# Mutating a minibinder against a COQ10 START domain

The target is a coenzyme Q-binding protein COQ10 START domain-containing protein from Pseudomonadota: MSPTRGNTIQVSRTLRADPQQAFDVVYDVEYFPMFMPNVTAARVISNDGDRKTVEWEMLIDGAPLNWTEDIRYDRDLLTADFKALDGVFSHFDGTWRVWVSANGTNLEVSVFYDLGLPEIEDIIGPILEERLRQNLDAMLYHIDAMLENIEARVGST

The starting binder has 64 residues: MRRSRREREELRELRRLRDRYQRYAEDGNPDDFVSLFDLILFAKRNRFSSPEIMEEFKEFLRTL

Predicted structure:
């Protein structure tokens, strides 16, 4: 089987926040359960500053899914590259990116994945893609909301 | 058609999931909710013993 086999999802959101603040929220994954209803656990198993191993529990399409990720961070590029080490997918890896454009700070997550069930892929693939996209969009929405809350606290002083 | 014990168990599990899905669609009871990932995990746990059972599963998936 070709290593390029799979599907790609990319979602993005323009933020008003400082790009470094946006990246810091993405980096602090263990706080995701505190403000993302779809993330029920994020346990950092190891952390050397530039790399984390994280055990996730998320609700996707109403189902609790668990998996472990290896995440590599680049503070110069404002990227976080993740790769699932286990879980329901045959592979699931991608990148968080933050960058500045004329419209503001952009936060993007892209995922390349393969379910590993070719017999049903034609039937279930489109709805699976939609559900994964909804989950990623929700994460970006809640990051945006968290950043707005941080700004509201600072502005109130 | 003659079915093995494994085939009967697989078919019973599949039909329980389908029945639960149909009940949720009718009455919205959250205890009956069947997610897409419940079905995916069912498929990964079961290698389906027969083409007939696989086709019945596919037919159910087409109603999603």
């Amino acid at each position: 089987m070709s290593p390029t086999r799979g599907n790609t999802i990319q979602v993005s959101r323009t933020l008003r926040a400082d790009p470094q603040q946006a990246f810091d929220v993405v980096y602090d994954v263990e706080y995701f359960p505190m403000f993302m209803p779809n993330v029920t656990a994020a346990r950092v198993i190891s952390n050397d500053g530039d790399r984390k191993t994280v055990e996730w529990e998320m609700l996707i399409d109403g189902a609790p899914l668990n998996w472990t990720e290896d995440i590599r961070y680049d503070r110069d590029l404002l990227t976080a590259d993740f790769k699932a080490l286990d879980g329901v997918f045959s592979h699931f890896d991608g990148t968080w990116r933050v960058w500045v454009s004329a419209n503001g700070t952009n936060l993007e997550v892209s995922v390349f994945y393969d379910l590993g069930l070719p017999e049903i892929e034609d039937i279930i693939g489109p709805i699976l893609e939609e559900r994964l996209r909804q989950n990623l969009d929700a994460m970006l929405y809640h990051i945006d909301a968290m950043l707005e809350n941080i700004e509201a606290r600072v502005g109130s002083t | 058609m003659r079915r093995s014990r494994r085939e009967r168990e697989e078919l019973r599990e599949l039909r329980r999931l389908r029945d639960r899905y149909q009940r949720y669609a009718e009455d919205g009871n959250p205890d009956d909710f069947v997610s897409l990932f419940d079905l995916i995990l069912f498929a990964k746990r079961n290698r389906f013993s027969s083409p007939e059972i696989m086709e019945e599963f596919k037919e159910f998936l087409r109603t999603l």

The target site is largely hydrophobic. It comprises strand residues I60, A63 and L65, loop residues including D61, V88, F89 and L115 to I120, and a helical surface bearing I123, I124, I127 and L128. The binder meets it with helices 2 and 3 and the loop preceding helix 2.

All structures and mutational effects here come from computer prediction, with nothing measured. Each variant is compared with the reference, the best design so far. Mutations are always in the binder, and the partners they touch belong to the target.

## Contacts around target D61 and E119

The first variant is F33->M + F37->Y + K44->M. Binder F33 lies against D61 and G62, while F37 sits among I60, D61, L65, V88, F89 and L128. K44 touches L117 and hydrogen-bonds to the backbone of V88 and L115. The modelled interface deteriorates sharply, and no reliable pose emerges. Methionine cannot supply lysine's hydrogen bonds, and tyrosine brings a hydroxyl into nonpolar surroundings, so either could contribute.

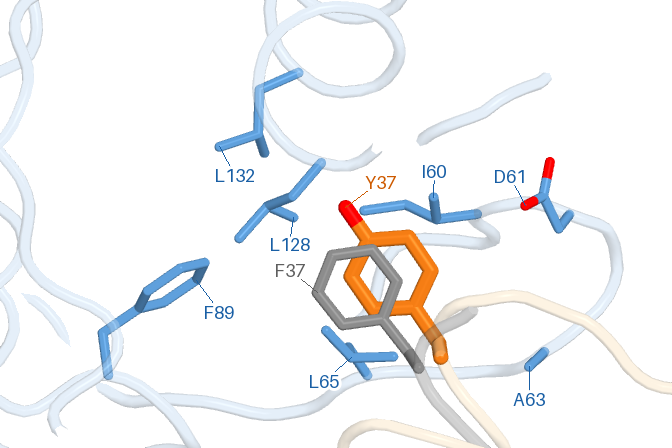
F37->Y near target I60, L65, F89 and L128, with the old side chain gray, the new one orange and target residues blue. These views use one predicted model apiece and draw its polar contacts as dashes; the text follows the consensus of the predictions, so the two can differ.

F33->Y + M54->Y changes the loop residue beside D61 and a helix 3 residue resting on E119. The pair is predicted to improve binding and becomes the reference. Y33 hydrogen-bonds to D61, and Y54 hydrogen-bonds to E119 while touching I120. Binder S35 also gains hydrogen bonds to D61, and K58 forms a salt bridge with E119. Tyrosine plausibly suits these acidic spots because it combines a packing surface with a hydrogen-bond donor.

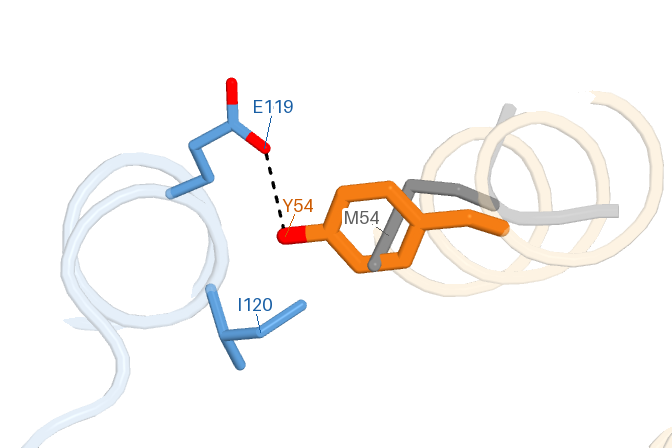
M54->Y beside target E119 and I120.

Next comes L36->V + F48->A + L61->I. Binder L36 touches I124, I127 and L128 and bonds through its backbone to D61. F48 has no persistent partner, and L61 meets I120, I123 and I124. The modelled interface improves, and all three mutations join the tyrosines in the reference. V36 keeps the backbone bond but gives up I124, which binder L39 now reaches. Binder I40 gains L128, and I61 retains leucine's partners. The smaller valine may let helix 2 settle differently, although no mutation can be credited individually.

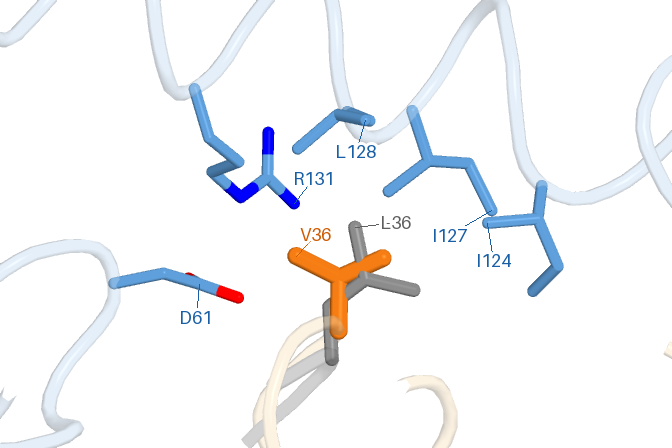
L36->V among target D61, I124, I127 and L128.

## The hydrophobic surface and its periphery

In F37->L + F57->L, one phenylalanine is surrounded by I60, D61, A63, L65, V88 and L128, whereas the other only grazes I120. This variant is predicted to impair binding. L37 retains I60, A63 and L65 but loses the rest, and L57 makes no lasting contact. Leucine seems too small to span the surface that the ring at 37 covers.

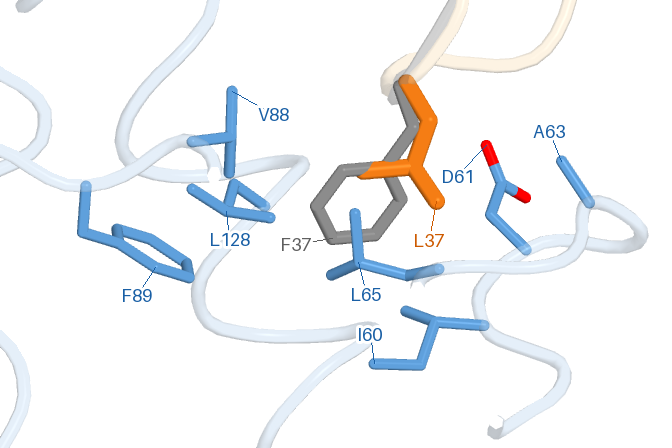
F37->L near target I60, A63, L65, V88 and L128.

S50->L + F57->L pairs the same mutation near I120 with one at a loop serine that has no regular partner. The modelled interface is essentially unchanged in quality, so the reference stands. L50 reaches E119 and I120, and L57 meets I120 and I123, but binder S35 loses its hydrogen bonds to D61. Gains at one end of the site may offset losses at the other.

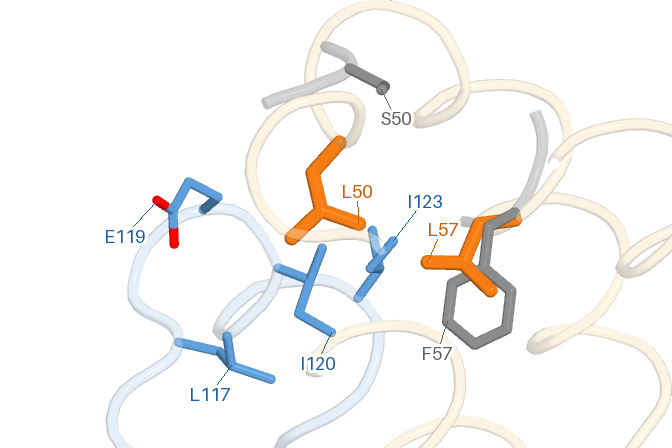
S50->L + F57->L near target E119, I120 and I123, with the old binder superposed on the new pose.

R12->A + R18->Q replaces two helix 1 arginines, neither in sustained contact with the target. Predicted binding stays about level, and the mutations are not kept. The new residues also lack partners, which probably explains the tolerance, although binder Y54 loses its packing against E119.

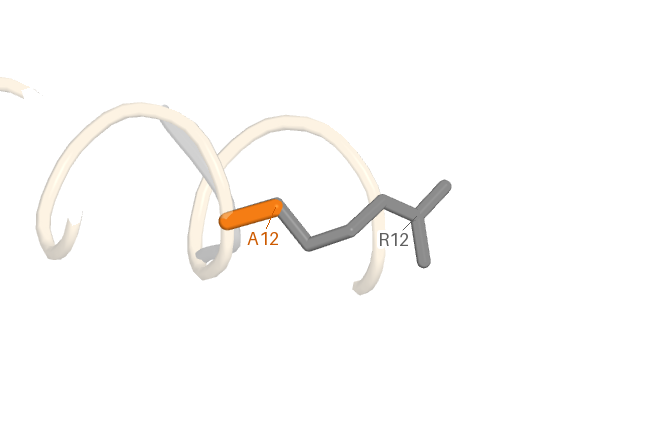
R12->A, with no target residue close enough to be drawn.

Of the arginines in R2->N + R45->K + R62->D, only R62 approaches the target, brushing I123. There is little change in the modelled interface, and the reference remains. D62 brushes I123 too, while N2 and K45 stay unengaged. Such marginal contact apparently leaves room even for a charge reversal.

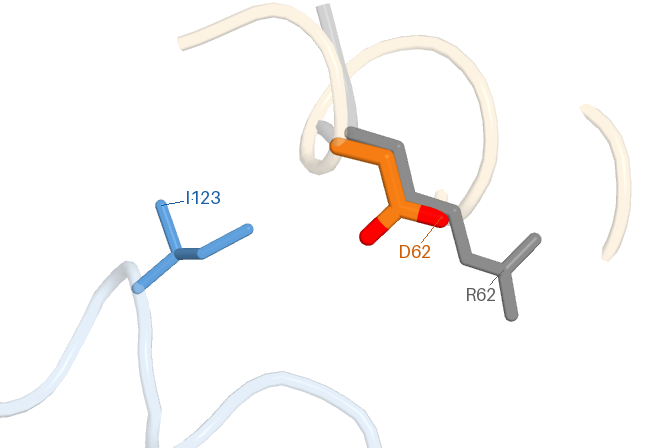
R62->D beside target I123.

V36->N + F37->V alters the start of helix 2, where valine touches D61, I127 and L128 and phenylalanine reaches from the target's strands to L128. Here the modelled interface deteriorates. N36 preserves the backbone bond to D61, but both positions lose L128, and V37 holds only I60 and A63. A polar amide and a short side chain probably cover this hydrophobic patch poorly.

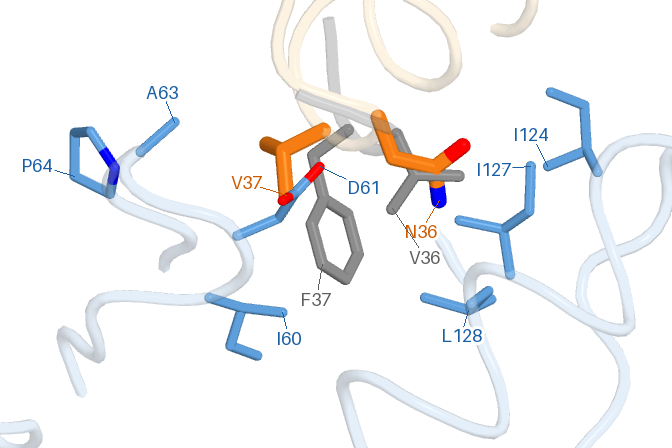
V36->N + F37->V near target I60, D61, A63, I127 and L128.

Q22->E + P30->E + S50->L involves three residues without stable target contacts. The combination is predicted to impair binding. L50 reaches I120 and the glutamates find no partner, while binder V36, L39 and A43 lose I127, I124 and L117, respectively. The cause is unclear: L50 also appears in a neutral variant, and removing proline or adding negative charge could act indirectly.

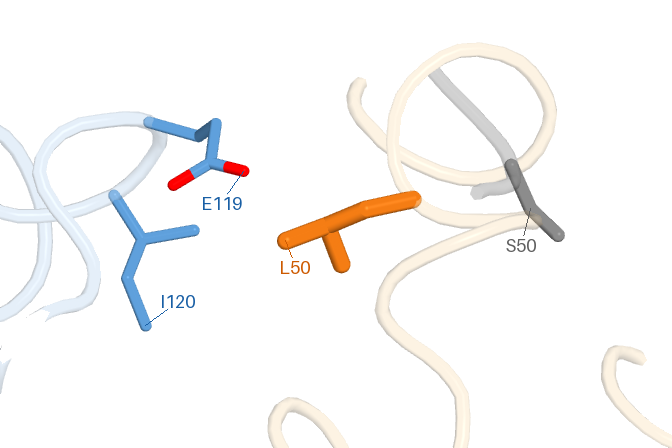
S50->L near target E119 and I120, with the old binder superposed on the new pose.

E10->A + R20->S + F57->L changes two unengaged helix 1 residues and the ring that skims I120. The modelled interface deteriorates. None of the replacements holds a target contact, and binder I40 loses I124. These small shifts do not readily explain the result, especially as L57 is tolerated alongside L50.

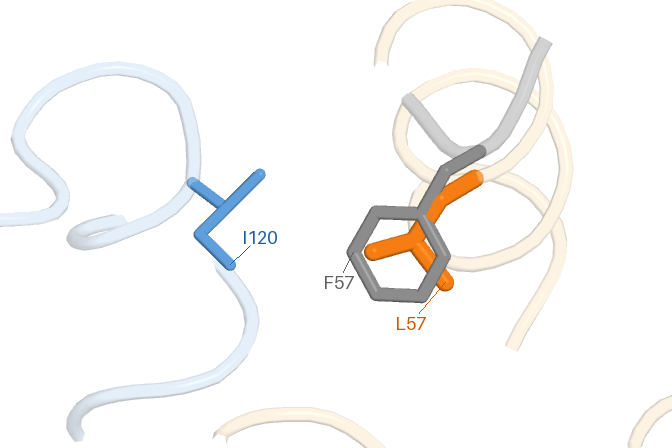
F57->L beside target I120.

## The L115–I120 loop and neighbouring contacts

A43->L + K44->N mutates adjacent helix 2 residues that both touch L117, the lysine also bonding to the V88 and L115 backbone. Binding is predicted to be severely impaired. N44 keeps the V88 bond but loses L115, and L43 only skims L117 and I120. Binder R47 loses a salt bridge to E119, and Y54 its hydrogen bond there. Asparagine is probably too short to bridge both backbone sites, while leucine may crowd the loop.

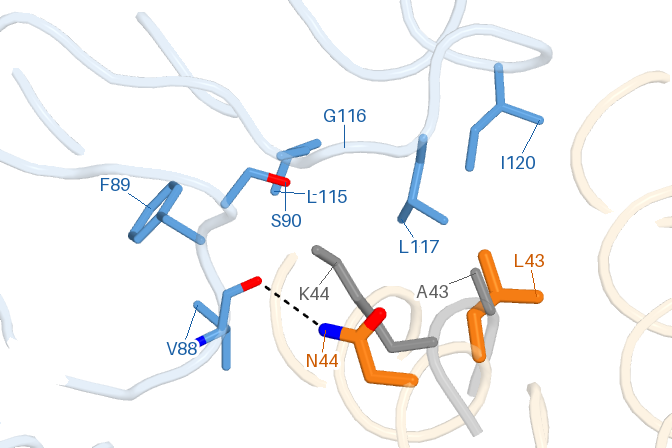
A43->L + K44->N near target V88, L115, L117 and I120.

With Y33->F + A43->P, the original residues are the tyrosine bonded to D61 and the alanine against L117. A large deterioration of the modelled interface follows. Both replacements still touch those partners, but F33 has no hydroxyl to bond with D61. Since the starting design also has F33, proline is a particular suspect: it lacks the backbone NH needed within a helix. The two effects are not separated, however.

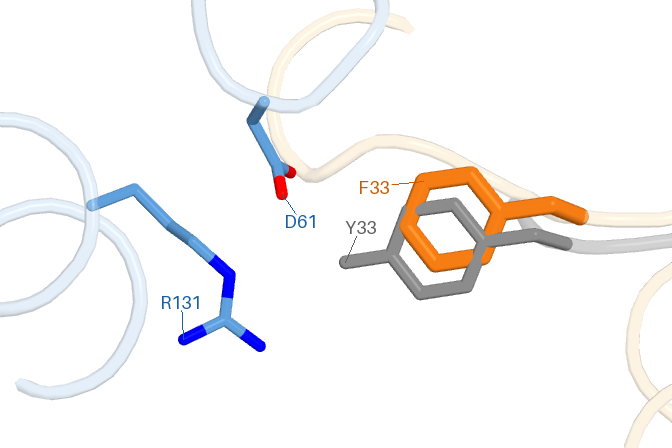
Y33->F near target D61 and R131.

I40->V + K58->W + I61->K spans both contacting helices. Binder I40 touches L115, I124 and L128, K58 rests on E119, and I61 covers I120, I123 and I124. The modelled interface deteriorates greatly. V40 retains only L115, and K61 merely grazes I127. W58 meets I123 and I127 and bonds to the I123 backbone, but this apparently cannot compensate for shortening one hydrophobic side chain and putting a charge in place of another.

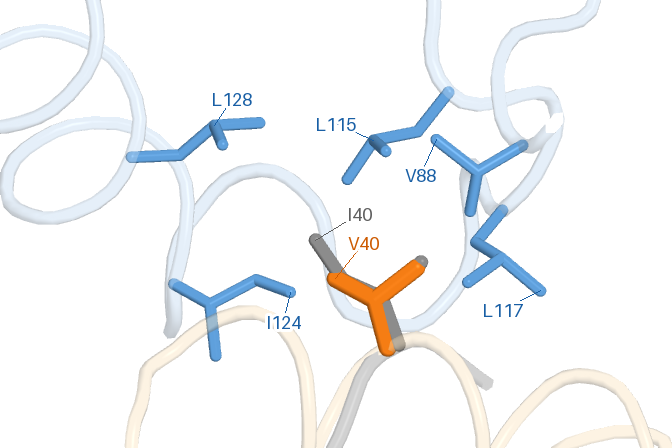
I40->V among target V88, L115, I124 and L128.

S35->A + K44->M + Y54->E replaces residues that hydrogen-bond to D61, the V88 and L115 backbone, and E119, respectively. It is predicted to impair binding heavily, leaving no dependable pose from which to read contacts. Alanine and methionine lack side-chain donors, and glutamate could repel E119, so polar attachments across the site are likely weakened together.

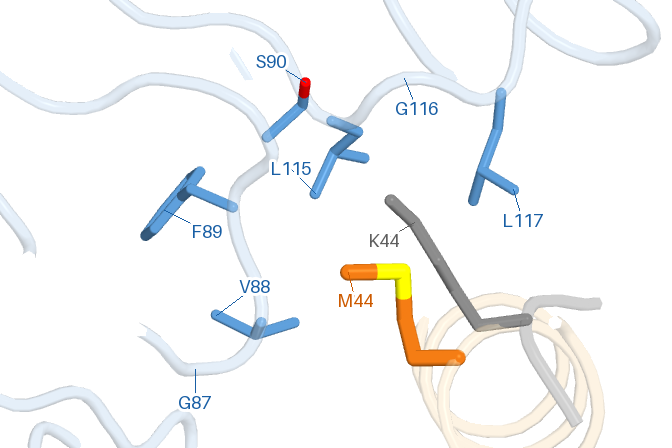
K44->M near target V88, L115 and L117.

A43->V + K44->V again changes the pair beside L117, including the lysine that bonds to the target backbone. The modelled interface deteriorates markedly. V43 shifts to I120, and V44 has only a glancing contact with L117 and no hydrogen bonds. Binder S35 also loses its bonds to D61. Removing the lysine's attachment while adding bulk next door may displace the whole binder.

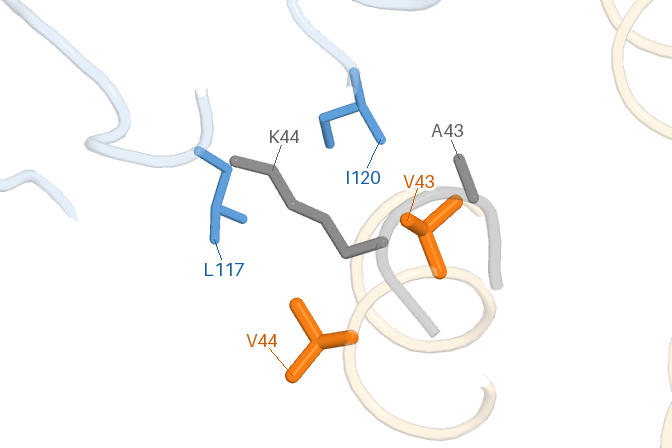
A43->V + K44->V near target L117 and I120, with the old binder superposed on the new pose.

V36->Y + A43->V mutates the valine facing D61, I127 and L128 together with the alanine on L117. Predicted binding is strongly impaired, and the binder's placement becomes uncertain. Both side chains grow, so crowding is a reasonable guess. Leucine is accommodated at 36 in the starting design, but an aromatic ring may exceed the available space.

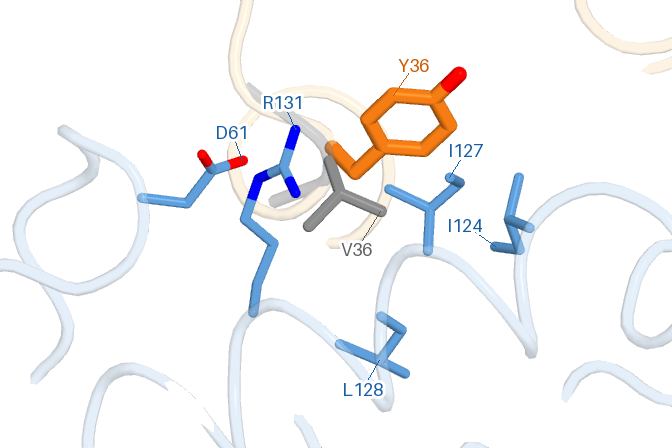
V36->Y near target D61, I124, I127 and L128.

F37->M + A43->G + I61->F alters the ring between the target's strands and L128, the methyl group on L117, and the isoleucine over I120, I123 and I124. The modelled interface deteriorates. M37 loses D61, V88 and L128, G43 scarcely reaches L117, and F61 keeps isoleucine's partners. Reduced packing at 37 and 43 is a likely cause, and glycine may also weaken the helix.

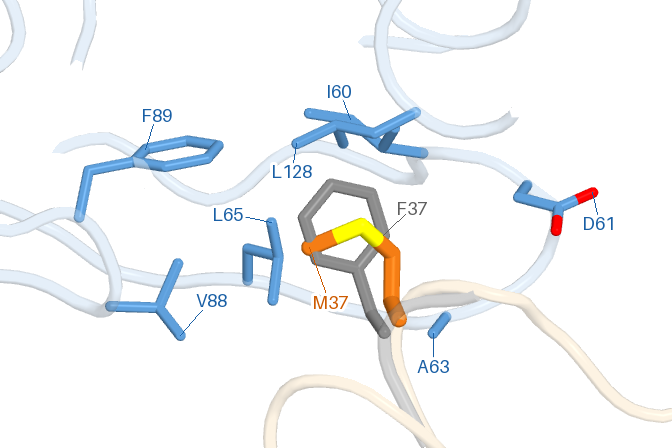
F37->M near target I60, A63, L65, V88 and L128.

A43->I + Y54->V replaces the alanine touching L117 and the tyrosine bonded to E119. This is predicted to impair binding substantially. I43 moves onto I120, V54 makes no sustained contact, and binder I61 loses I120. As with valine and leucine, extra bulk at 43 may unsettle the fit against the loop, here compounded by the missing tyrosine bond.

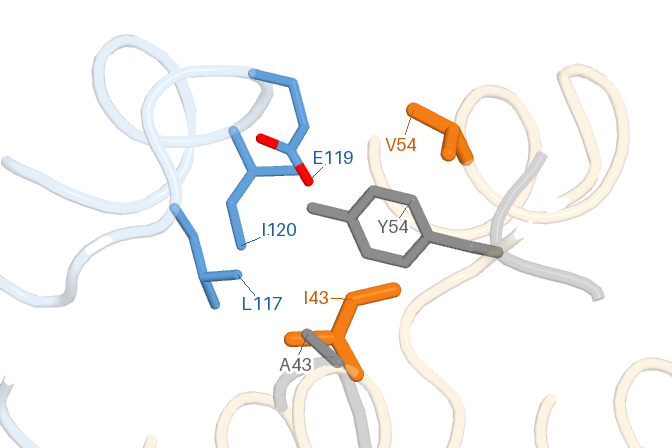
A43->I + Y54->V near target L117, E119 and I120.

## The complete interface

The best design carries F33->Y + L36->V + F48->A + M54->Y + L61->I. Its interface is confidently modelled and is predicted to be far better than that of the starting binder.

Its sequence is: MRRSRREREELRELRRLRDRYQRYAEDGNPDDYVSVFDLILFAKRNRASSPEIYEEFKEFIRTL

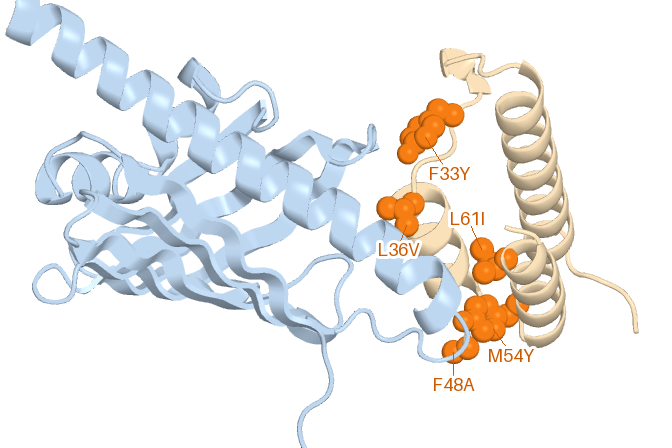
The final complex, with the target pale blue, the binder pale orange and side chains that differ from the start shown as orange spheres.

The predictions favor a hydrophobic centre bordered by specific polar contacts, although every position is judged from combined mutations. At the centre, binder position 37 is best served by phenylalanine, spanning target I60, A63, L65, V88 and L128. Valine at 36 and isoleucines at 40 and 61 cover the target's hydrophobic helix, supported by binder L39 on I124 and L41 on V88.

At the borders, the predictions favor hydrogen-bond donors: binder Y33 and S35 for target D61, and Y54 for E119, which also pairs with binder R47. Position 44 calls for lysine, long enough to reach the backbone of both V88 and L115, and position 43 for a small, helix-compatible alanine against L117.

The changes to avoid, by these predictions, are replacing F37 or K44, introducing bulk, proline or glycine at 43, placing large or polar residues at 36, shortening I40, putting a charge at 61, and removing the donors facing D61 and E119. Binder positions 2, 12, 18, 45 and 62 appear more permissive.